# Side-chain preferences of a minibinder against SH3 domain-binding glutamic acid-rich-like protein 3

The target is SH3 domain-binding glutamic acid-rich-like protein 3.

Target sequence: MSRAHPGGGATEKLCGKCSSLLSGTEEGKRHTAAAMVIKLYYTTVTASREVKSQQARVICILDSKGVKYELVDISQDNALLEEMRTLSGNPNAMPPQLFNGTSYCGDHMLLEDAVEDNAVEKFLKLT

Starting binder sequence: SPPSAEEVILRVAEKKGPKYAELAEKYFNDPEMYSLLQNIYIFYEYYKGKPRRGEERALNYVKRYMGDILPEEEVEEIREIVKELFSQ

Predicted starting complex, target first:
């Protein structure tokens, strides 16, 4: 965040700007990562206004908490959608979904509860 | 190994009675309802140290996300399952 993501306009919500500025973290994360890597399964291709809004909100929360994470774009490969569903234990899961390694943390609804309870790090199994 | 959300919730529903068990089984076979029930179990695990707070948040969750898509009778049955879950 401290560097180089173009755009950081002062009048914009940092979350919105952070989302557009996360190219370094969104693209540079390694999918060969260790078991303790936070992963956000999401989609860049969706007609759902709700999914888009939910994903943006999740990213904003993670960035504001300084959480390091990898983005997994399920639109790139149907095998990634199936992986997300298998690992979450829900064959009908839709993005966004949060994992610590292969351990399922929850969806946007549970993350919002964790924010209200000031417990995002515990929700992500980081503590 | 730890039990799944389905195992725990079905066991609790069976304790309440056969209509609750039938409802829980139906919902774990329903794509939209699966994740909603799974989230109730995640609330239970997360709030084990504070079951009163966990129950409150789970019931609010049921009202917020299930109240508009289920018959009121089924919402009440889910609420009873939640209360039994957190009373353990």
């Amino acid at each position: 965040m401290s560097r180089a993501h173009p755009g950081g306009g002062a009048t914009e919500k940092l979350c919105g700007k952070c989302s557009s500025l996360l190219s370094g973290t969104e693209e540079g994360k390694r999918h060969t990562a260790a078991a303790m890597v936070i992963k956000l399964y999401y989609t860049t291709v969706t007609a759902s206004r709700e999914v888009k809004s939910q994903q943006a909100r999740v990213i904003c929360i993670l960035d504001s908490k300084g959480v390091k994470y990898e983005l997994v774009d399920i639109s790139q490969d149907n095998a990634l959608l199936e992986e997300m569903r298998t690992l979450s234990g829900n064959p009908n899961a839709m993005p966004p979904q949060l994992f610590n390694g292969t351990s399922y943390c929850g969806d946007h609804m549970l993350l919002e509860d964790a924010v209200e309870d000031n417990a995002v790090e515990k929700f992500l199994k980081l503590t | 190994s730890p039990p799944s959300a389905e195992e725990v919730i079905l066991r609790v529903a069976e304790k309440k009675g056969p209509k609750y068990a039938e409802l829980a089984e139906k919902y774990f076979n329903d794509p939209e309802m699966y994740s909603l029930l799974q989230n109730i179990y995640i609330f239970y695990e997360y709030y084990k140290g504070k079951p009163r707070r966990g129950e409150e948040r789970a019931l609010n969750y049921v009202k917020r996300y299930m109240g508009d898509i289920l018959p009121e009778e089924e919402v009440e049955e889910i609420r009873e399952i939640v209360k039994e879950l957190f009373s353990q």

All structures and outcomes described here come from computational predictions, not from measurements of binding.

## Helix 3 of the binder

The first trial makes the mutation N39→G in the binder's helix 3, where the asparagine hydrogen-bonds to target D107 and rests against target L110. The variant ranks worse than the starting design, which remains the parent sequence. No reliable bound structure emerges, but glycine can supply neither side-chain contact and may also loosen the helix.

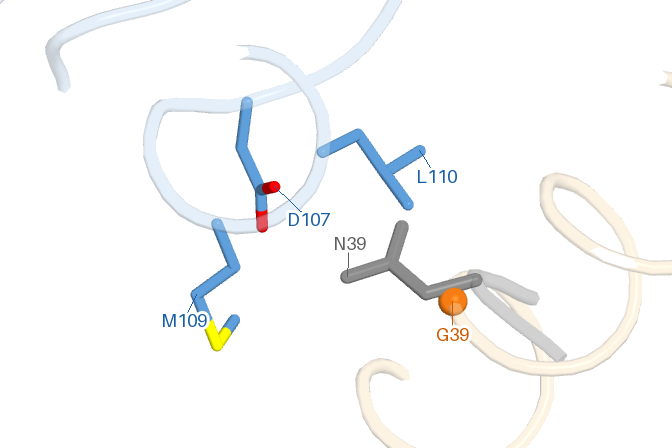
N39→G is overlaid on the parent's pose, with the old side chain in gray, the new residue in orange and target D107, M109 and L110 in blue. Dashes in these pictures mark polar contacts in a single prediction; a bond that most other predictions lack is treated as absent in the text.

Binder Y34 lies along a target loop, hydrogen-bonding to the backbone of G89 and leaning on N90 and P91. With Y34→H, predicted affinity decreases. The histidine's placement is uncertain, although its shorter reach plausibly keeps it from spanning the loop as tyrosine does.

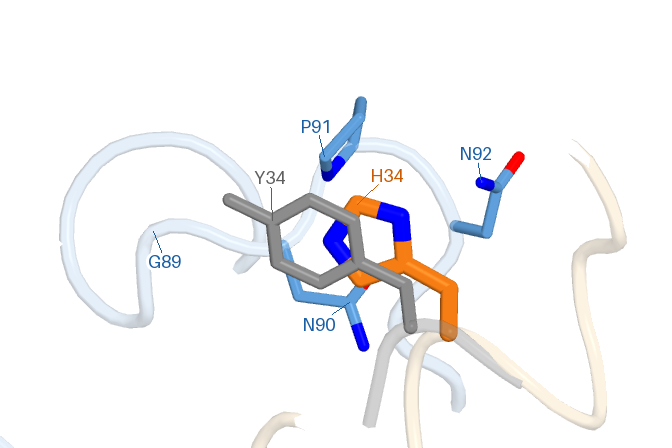
Y34→H is shown beside target G89, N90, P91 and N92.

The mutation I42→F enlarges a binder side chain that nestles against target Y104 and L110. This variant scores below the parent sequence. Its contacts cannot be assigned with confidence; a rigid ring may simply fit poorly in a space that suits isoleucine.

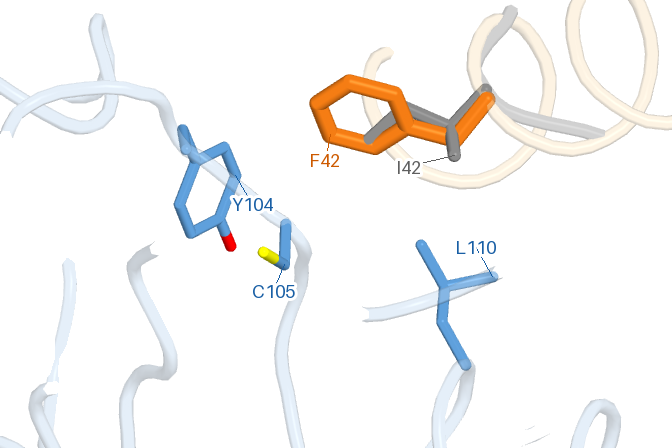
I42→F is superimposed on the parent's pose near target Y104, C105 and L110.

The next trial, N39→Y, puts an aromatic residue in place of the asparagine that meets target D107 and L110. The result is expected to be a much weaker binder. The complex is not dependably modelled, but the bulky ring probably crowds a site where a small amide can reach the aspartate.

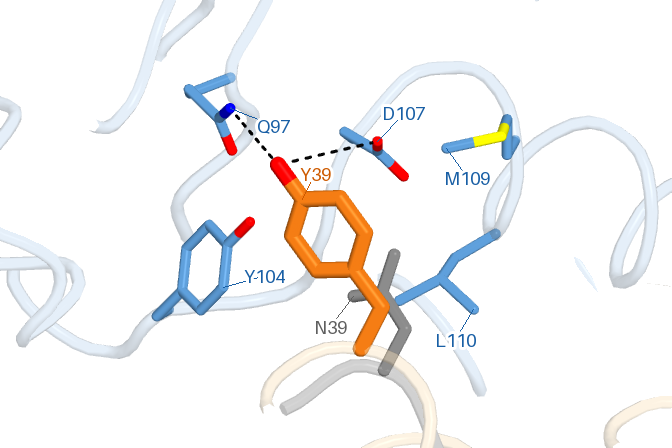
N39→Y appears among target Q97, Y104, D107, M109 and L110.

## The face shared by helices 3 and 4

The mutations Q38→M and R53→K are made together. Binder Q38 hydrogen-bonds to the backbone of target S88, while binder R53, in helix 4, forms a salt bridge with target D117. The pair ranks worse than the parent sequence and yields no trustworthy pose. Methionine lacks the amide, and lysine keeps the charge with a different geometry, so either could be responsible.

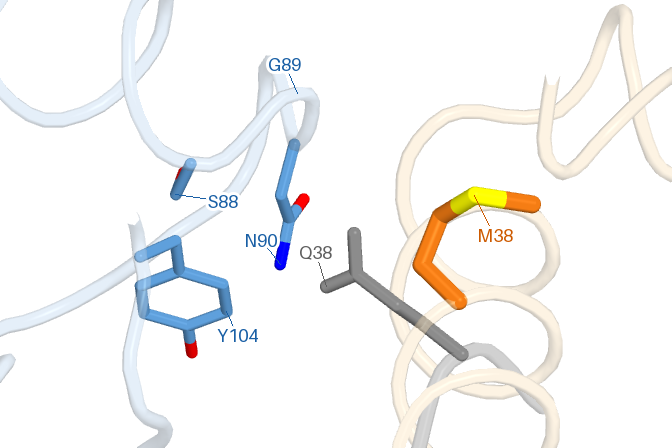
Q38→M is drawn with target S88, G89, N90 and Y104.

Further along helix 4, Y65→V shortens a side chain that lies against target M109. Predicted affinity decreases. The new arrangement is unclear, but valine is probably too short to cover the methionine as an aromatic ring can.

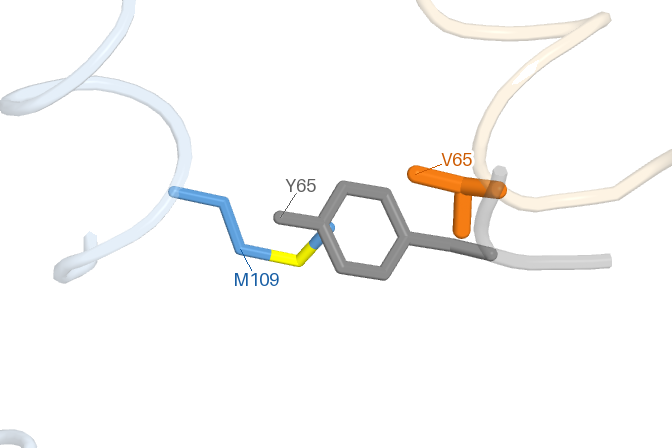
Y65→V is shown opposite target M109.

Binder R57 forms a salt bridge with target D113, and R57→S exchanges it for a small, neutral residue. The variant scores far below the parent sequence. Although no convincing complex is available, the size of the drop suggests that a long, positive side chain matters opposite this acidic target helix.

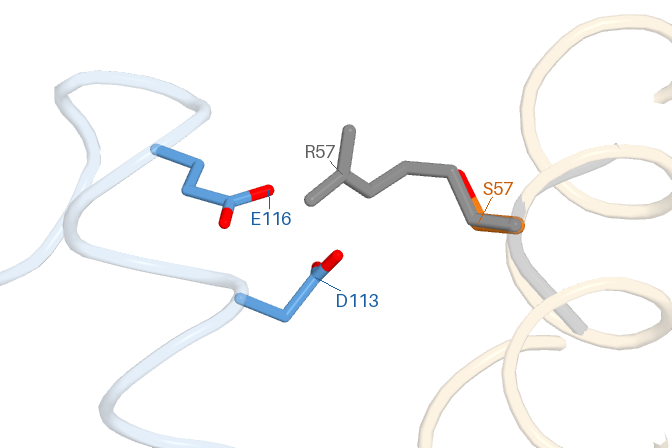
R57→S is placed on the parent's pose beside target D113 and E116.

Back in helix 3, Y46→M replaces a tyrosine that rests on target K122. This design is expected to be a stronger binder and becomes the parent sequence. Binder M46 still touches K122, adds a backbone hydrogen bond to it, and also reaches target F123. The flexible, nonpolar chain seems to settle where the ring could not, perhaps letting the binder's backbone approach more closely.

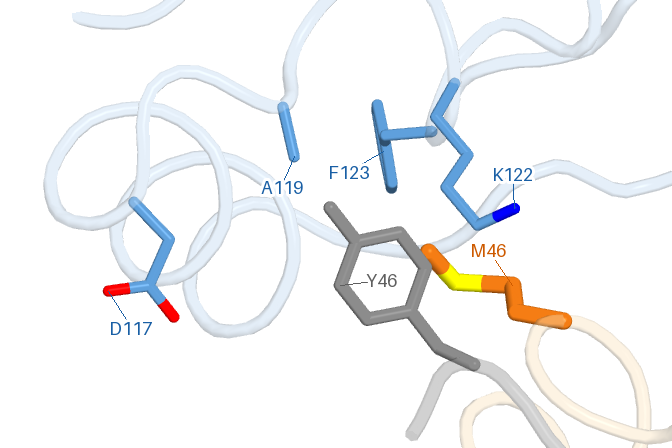
Y46→M is shown with target D117, A119, K122 and F123.

With M46 in place, N39→Y is tried again, removing the same contacts with target D107 and L110. It ranks far worse than the new parent sequence, once more without a well-defined binding mode. The gain at binder position 46 evidently does not offset the likely crowding at position 39.

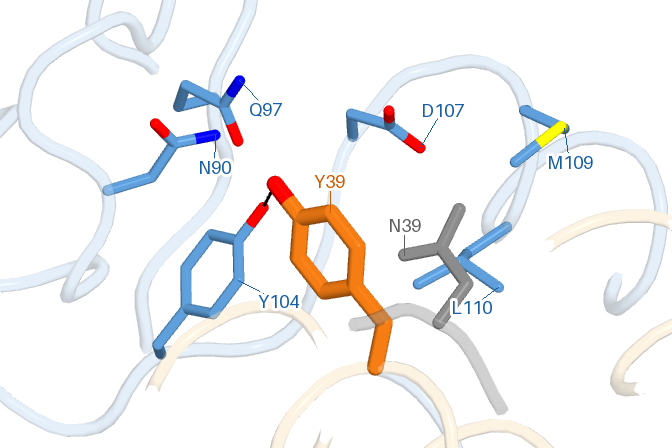
N39→Y is drawn amid target N90, Q97, Y104, D107, M109 and L110.

## The surface around target N90, D107 and M109

The mutation S35→Q lengthens a binder residue that only grazes target N90, D107 and M109. Predicted affinity increases sharply, and Q35 joins M46 in the parent sequence. The glutamine hydrogen-bonds to target N90, Q97 and Y104 and lies against D107. Its amide can both donate and accept hydrogen bonds, and the added length appears to carry it into a polar site beyond the reach of serine.

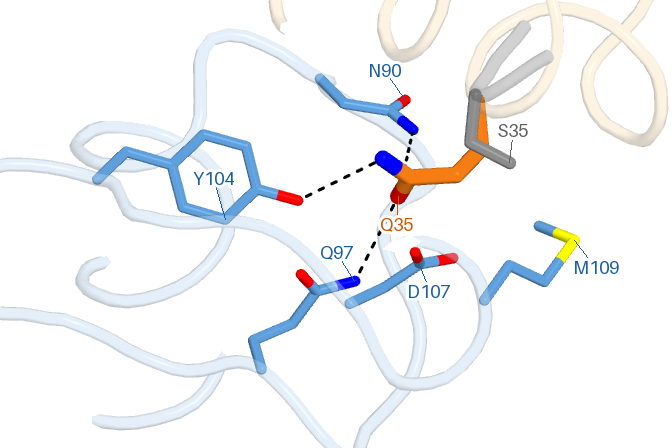
S35→Q is shown among target N90, Q97, Y104, D107 and M109.

The following trial combines N39→L and R57→V. In this parent sequence, binder N39 retains its contacts with target D107 and L110, while binder R57 forms salt bridges with target D113 and E116 and touches D117. The double mutant is expected to be a much weaker binder, and its pose is uncertain. Neither nonpolar replacement can pair with a carboxylate, a likely cost at both sites, though their shares cannot be separated.

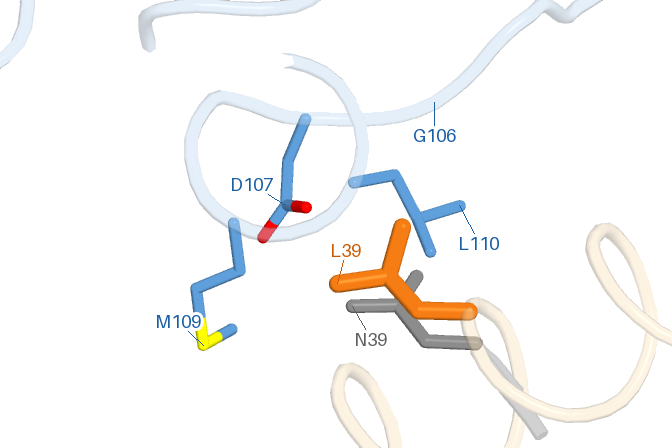
N39→L is overlaid on the parent's pose near target G106, D107, M109 and L110.

Binder L36 makes a hydrophobic contact with target M109, and L36→E introduces a negative charge there. The variant scores far below the parent sequence. The glutamate instead forms a salt bridge with target R3, and binder Y47 picks up a contact with target K122. These additions apparently cannot repay the loss of nonpolar cover on M109, and the acidic target residues nearby may also disfavor the charge.

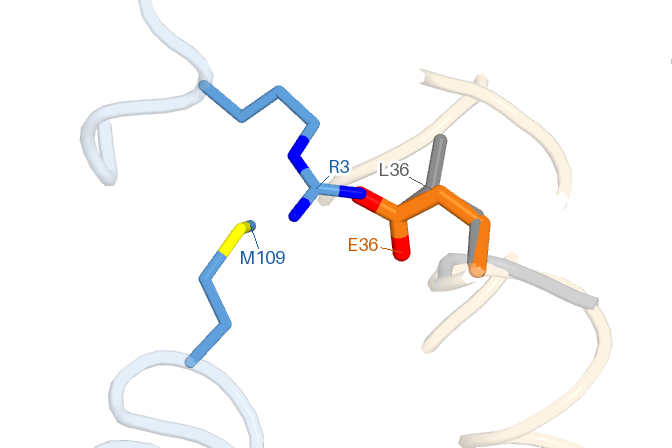
L36→E is shown with target R3 and M109, the parent binder being superimposed on the variant's pose.

Two binder tyrosines change at once in Y34→N and Y47→R. The former contacts the target loop from G89 to P91, and the latter hydrogen-bonds to target D117. Predicted affinity decreases steeply, and the new contacts cannot be read reliably. Asparagine may be too small to cover the loop, but the arginine could also contribute, even though its charge would seem to suit D117.

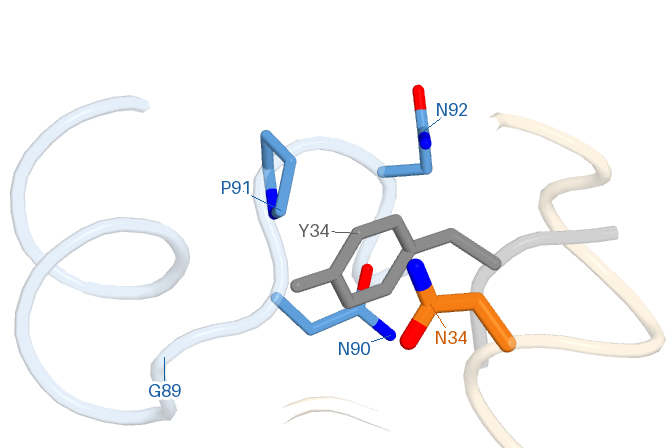
Y34→N is drawn beside target G89, N90, P91 and N92.

The mutation Q35→V removes the binder amide that bonds to target N90, Q97 and Y104. This variant ranks far worse than the parent sequence. Valine only brushes target N90, D107 and M109, much as serine did, and binder Y34 loses its contact with target P91. Taken together, the variants at position 35 suggest that the site requires both length and a polar tip.

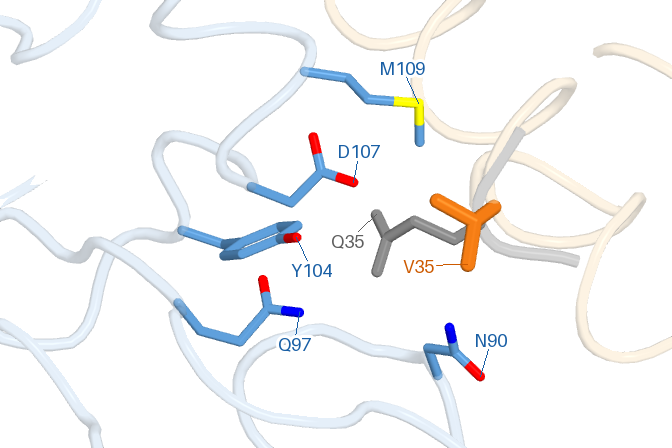
Q35→V appears with target N90, Q97, Y104, D107 and M109.

N39→G is now repeated with Q35 and M46 present, again deleting the side chain that meets target D107 and L110. The design is expected to be a much weaker binder than the parent sequence. Glycine scarcely reaches L110, binder Q35 loses its hydrogen bond to target Q97, and binder L36 leaves target M109. Meanwhile, binder Y34, Y61 and R64 gain contacts with target G89, L110 and D113, respectively. Such scattered changes suggest that N39 helps hold the wider interface in register.

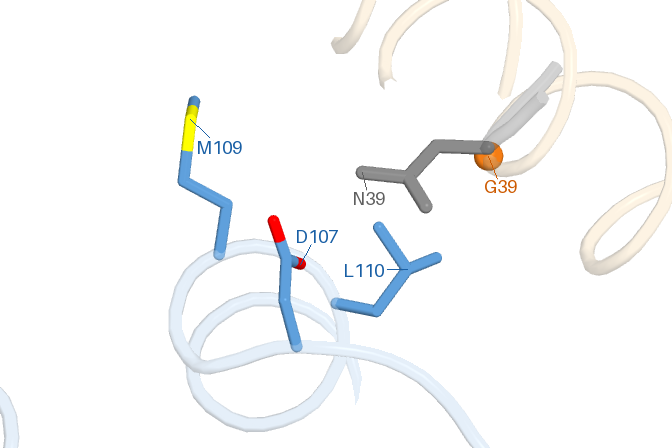
N39→G is shown next to target D107, M109 and L110.

## The target's acidic helix and the G89 loop

The mutations R53→K and R64→H alter two binder arginines, which form salt bridges with target D117 and E116, respectively. Together they score far below the parent sequence. Binder K53 hardly reaches D117 and H64 makes no persistent contact, although binder Q38 now touches target Y104. The lost salt bridges are the probable cause, but the trial does not show which matters more.

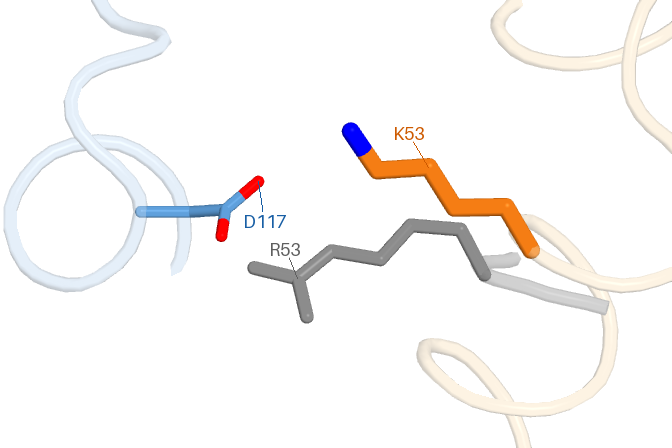
R53→K is drawn opposite target D117.

Another pair, L36→Y and F43→L, changes the binder leucine on target M109 and the binder phenylalanine on target L110 and D113. The variant ranks better, and both mutations enter the parent sequence. Binder Y36 keeps the contact with M109, while L43 touches L110 but no longer D113. A ring may cover the methionine more fully, or the smaller leucine may relieve crowding near the aspartate. The contacts alone do not explain the gain, and neither mutation is tested separately.

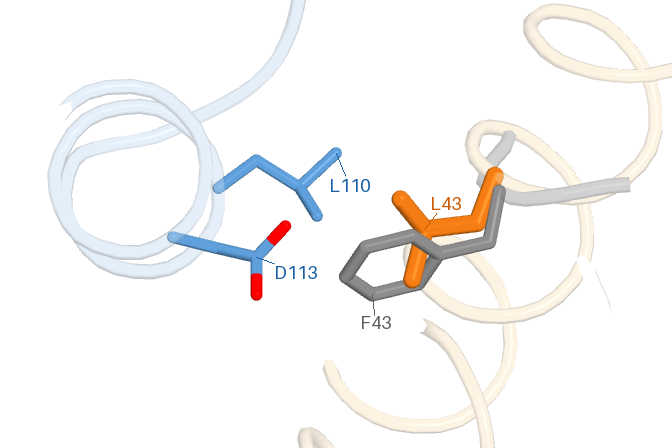
F43→L is shown with target L110 and D113.

The mutation Y34→Q replaces the binder ring that bonds to the backbone of target G89 and lies over N90 and P91. Predicted affinity decreases, so the tyrosine is retained. Glutamine still touches target N90 and hydrogen-bonds to N92, but it gives up G89 and P91, and binder Q35 loses its bond to target Q97. As with histidine, the replacement seems unable to match tyrosine's combination of a broad ring and a distant hydroxyl.

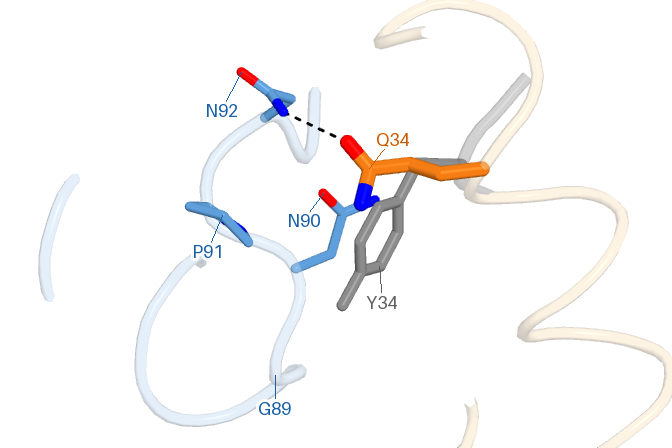
Y34→Q appears beside target G89, N90, P91 and N92.

## The interface as a whole

The best design carries S35→Q, L36→Y, F43→L and Y46→M. It ranks far better than the starting design, and its interface is predicted with confidence.

Final binder sequence: SPPSAEEVILRVAEKKGPKYAELAEKYFNDPEMYQYLQNIYILYEMYKGKPRRGEERALNYVKRYMGDILPEEEVEEIREIVKELFSQ

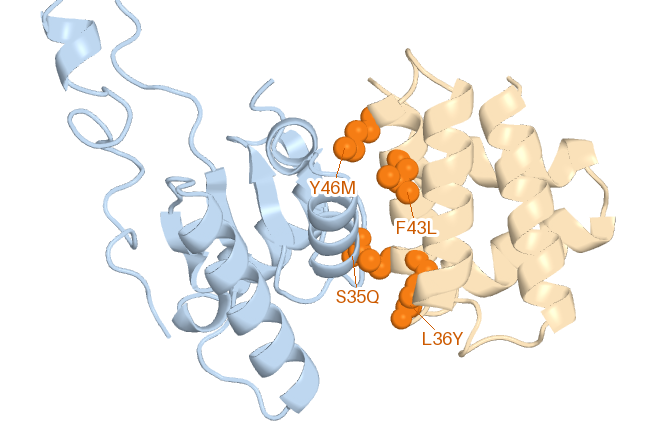
The final complex shows the target in pale blue and the binder in pale orange, with the side chains that differ from the start as orange spheres.

The predictions favor a polar center on binder helix 3, with amides of particular lengths. Glutamine at position 35 reaches target N90, Q97 and Y104, and asparagine at position 39 pairs with target D107. Beside them, tyrosine at binder position 34 is the preferred cover for the target loop from G89 to P91.

Around this center, the predictions favor well-fitted nonpolar contacts: binder I42 against target Y104 and L110, a flexible methionine at position 46 against target K122 and F123, and tyrosine at position 65 against target M109. Binder Y36 and L43 are supported as a pair. Opposite target D113, E116 and D117, arginines on helix 4 are preferred, with direct evidence for R57 and evidence only from double mutants for R53 and R64. Binder Q38 and Y47 add hydrogen bonds whose separate value is untested.

The changes to avoid, according to the predictions, are short side chains at binder position 35, glycine or a bulky ring at 39, phenylalanine at 42, a negative charge at 36, smaller replacements for the tyrosines at 34 and 65, and removal of the positive charge at 57.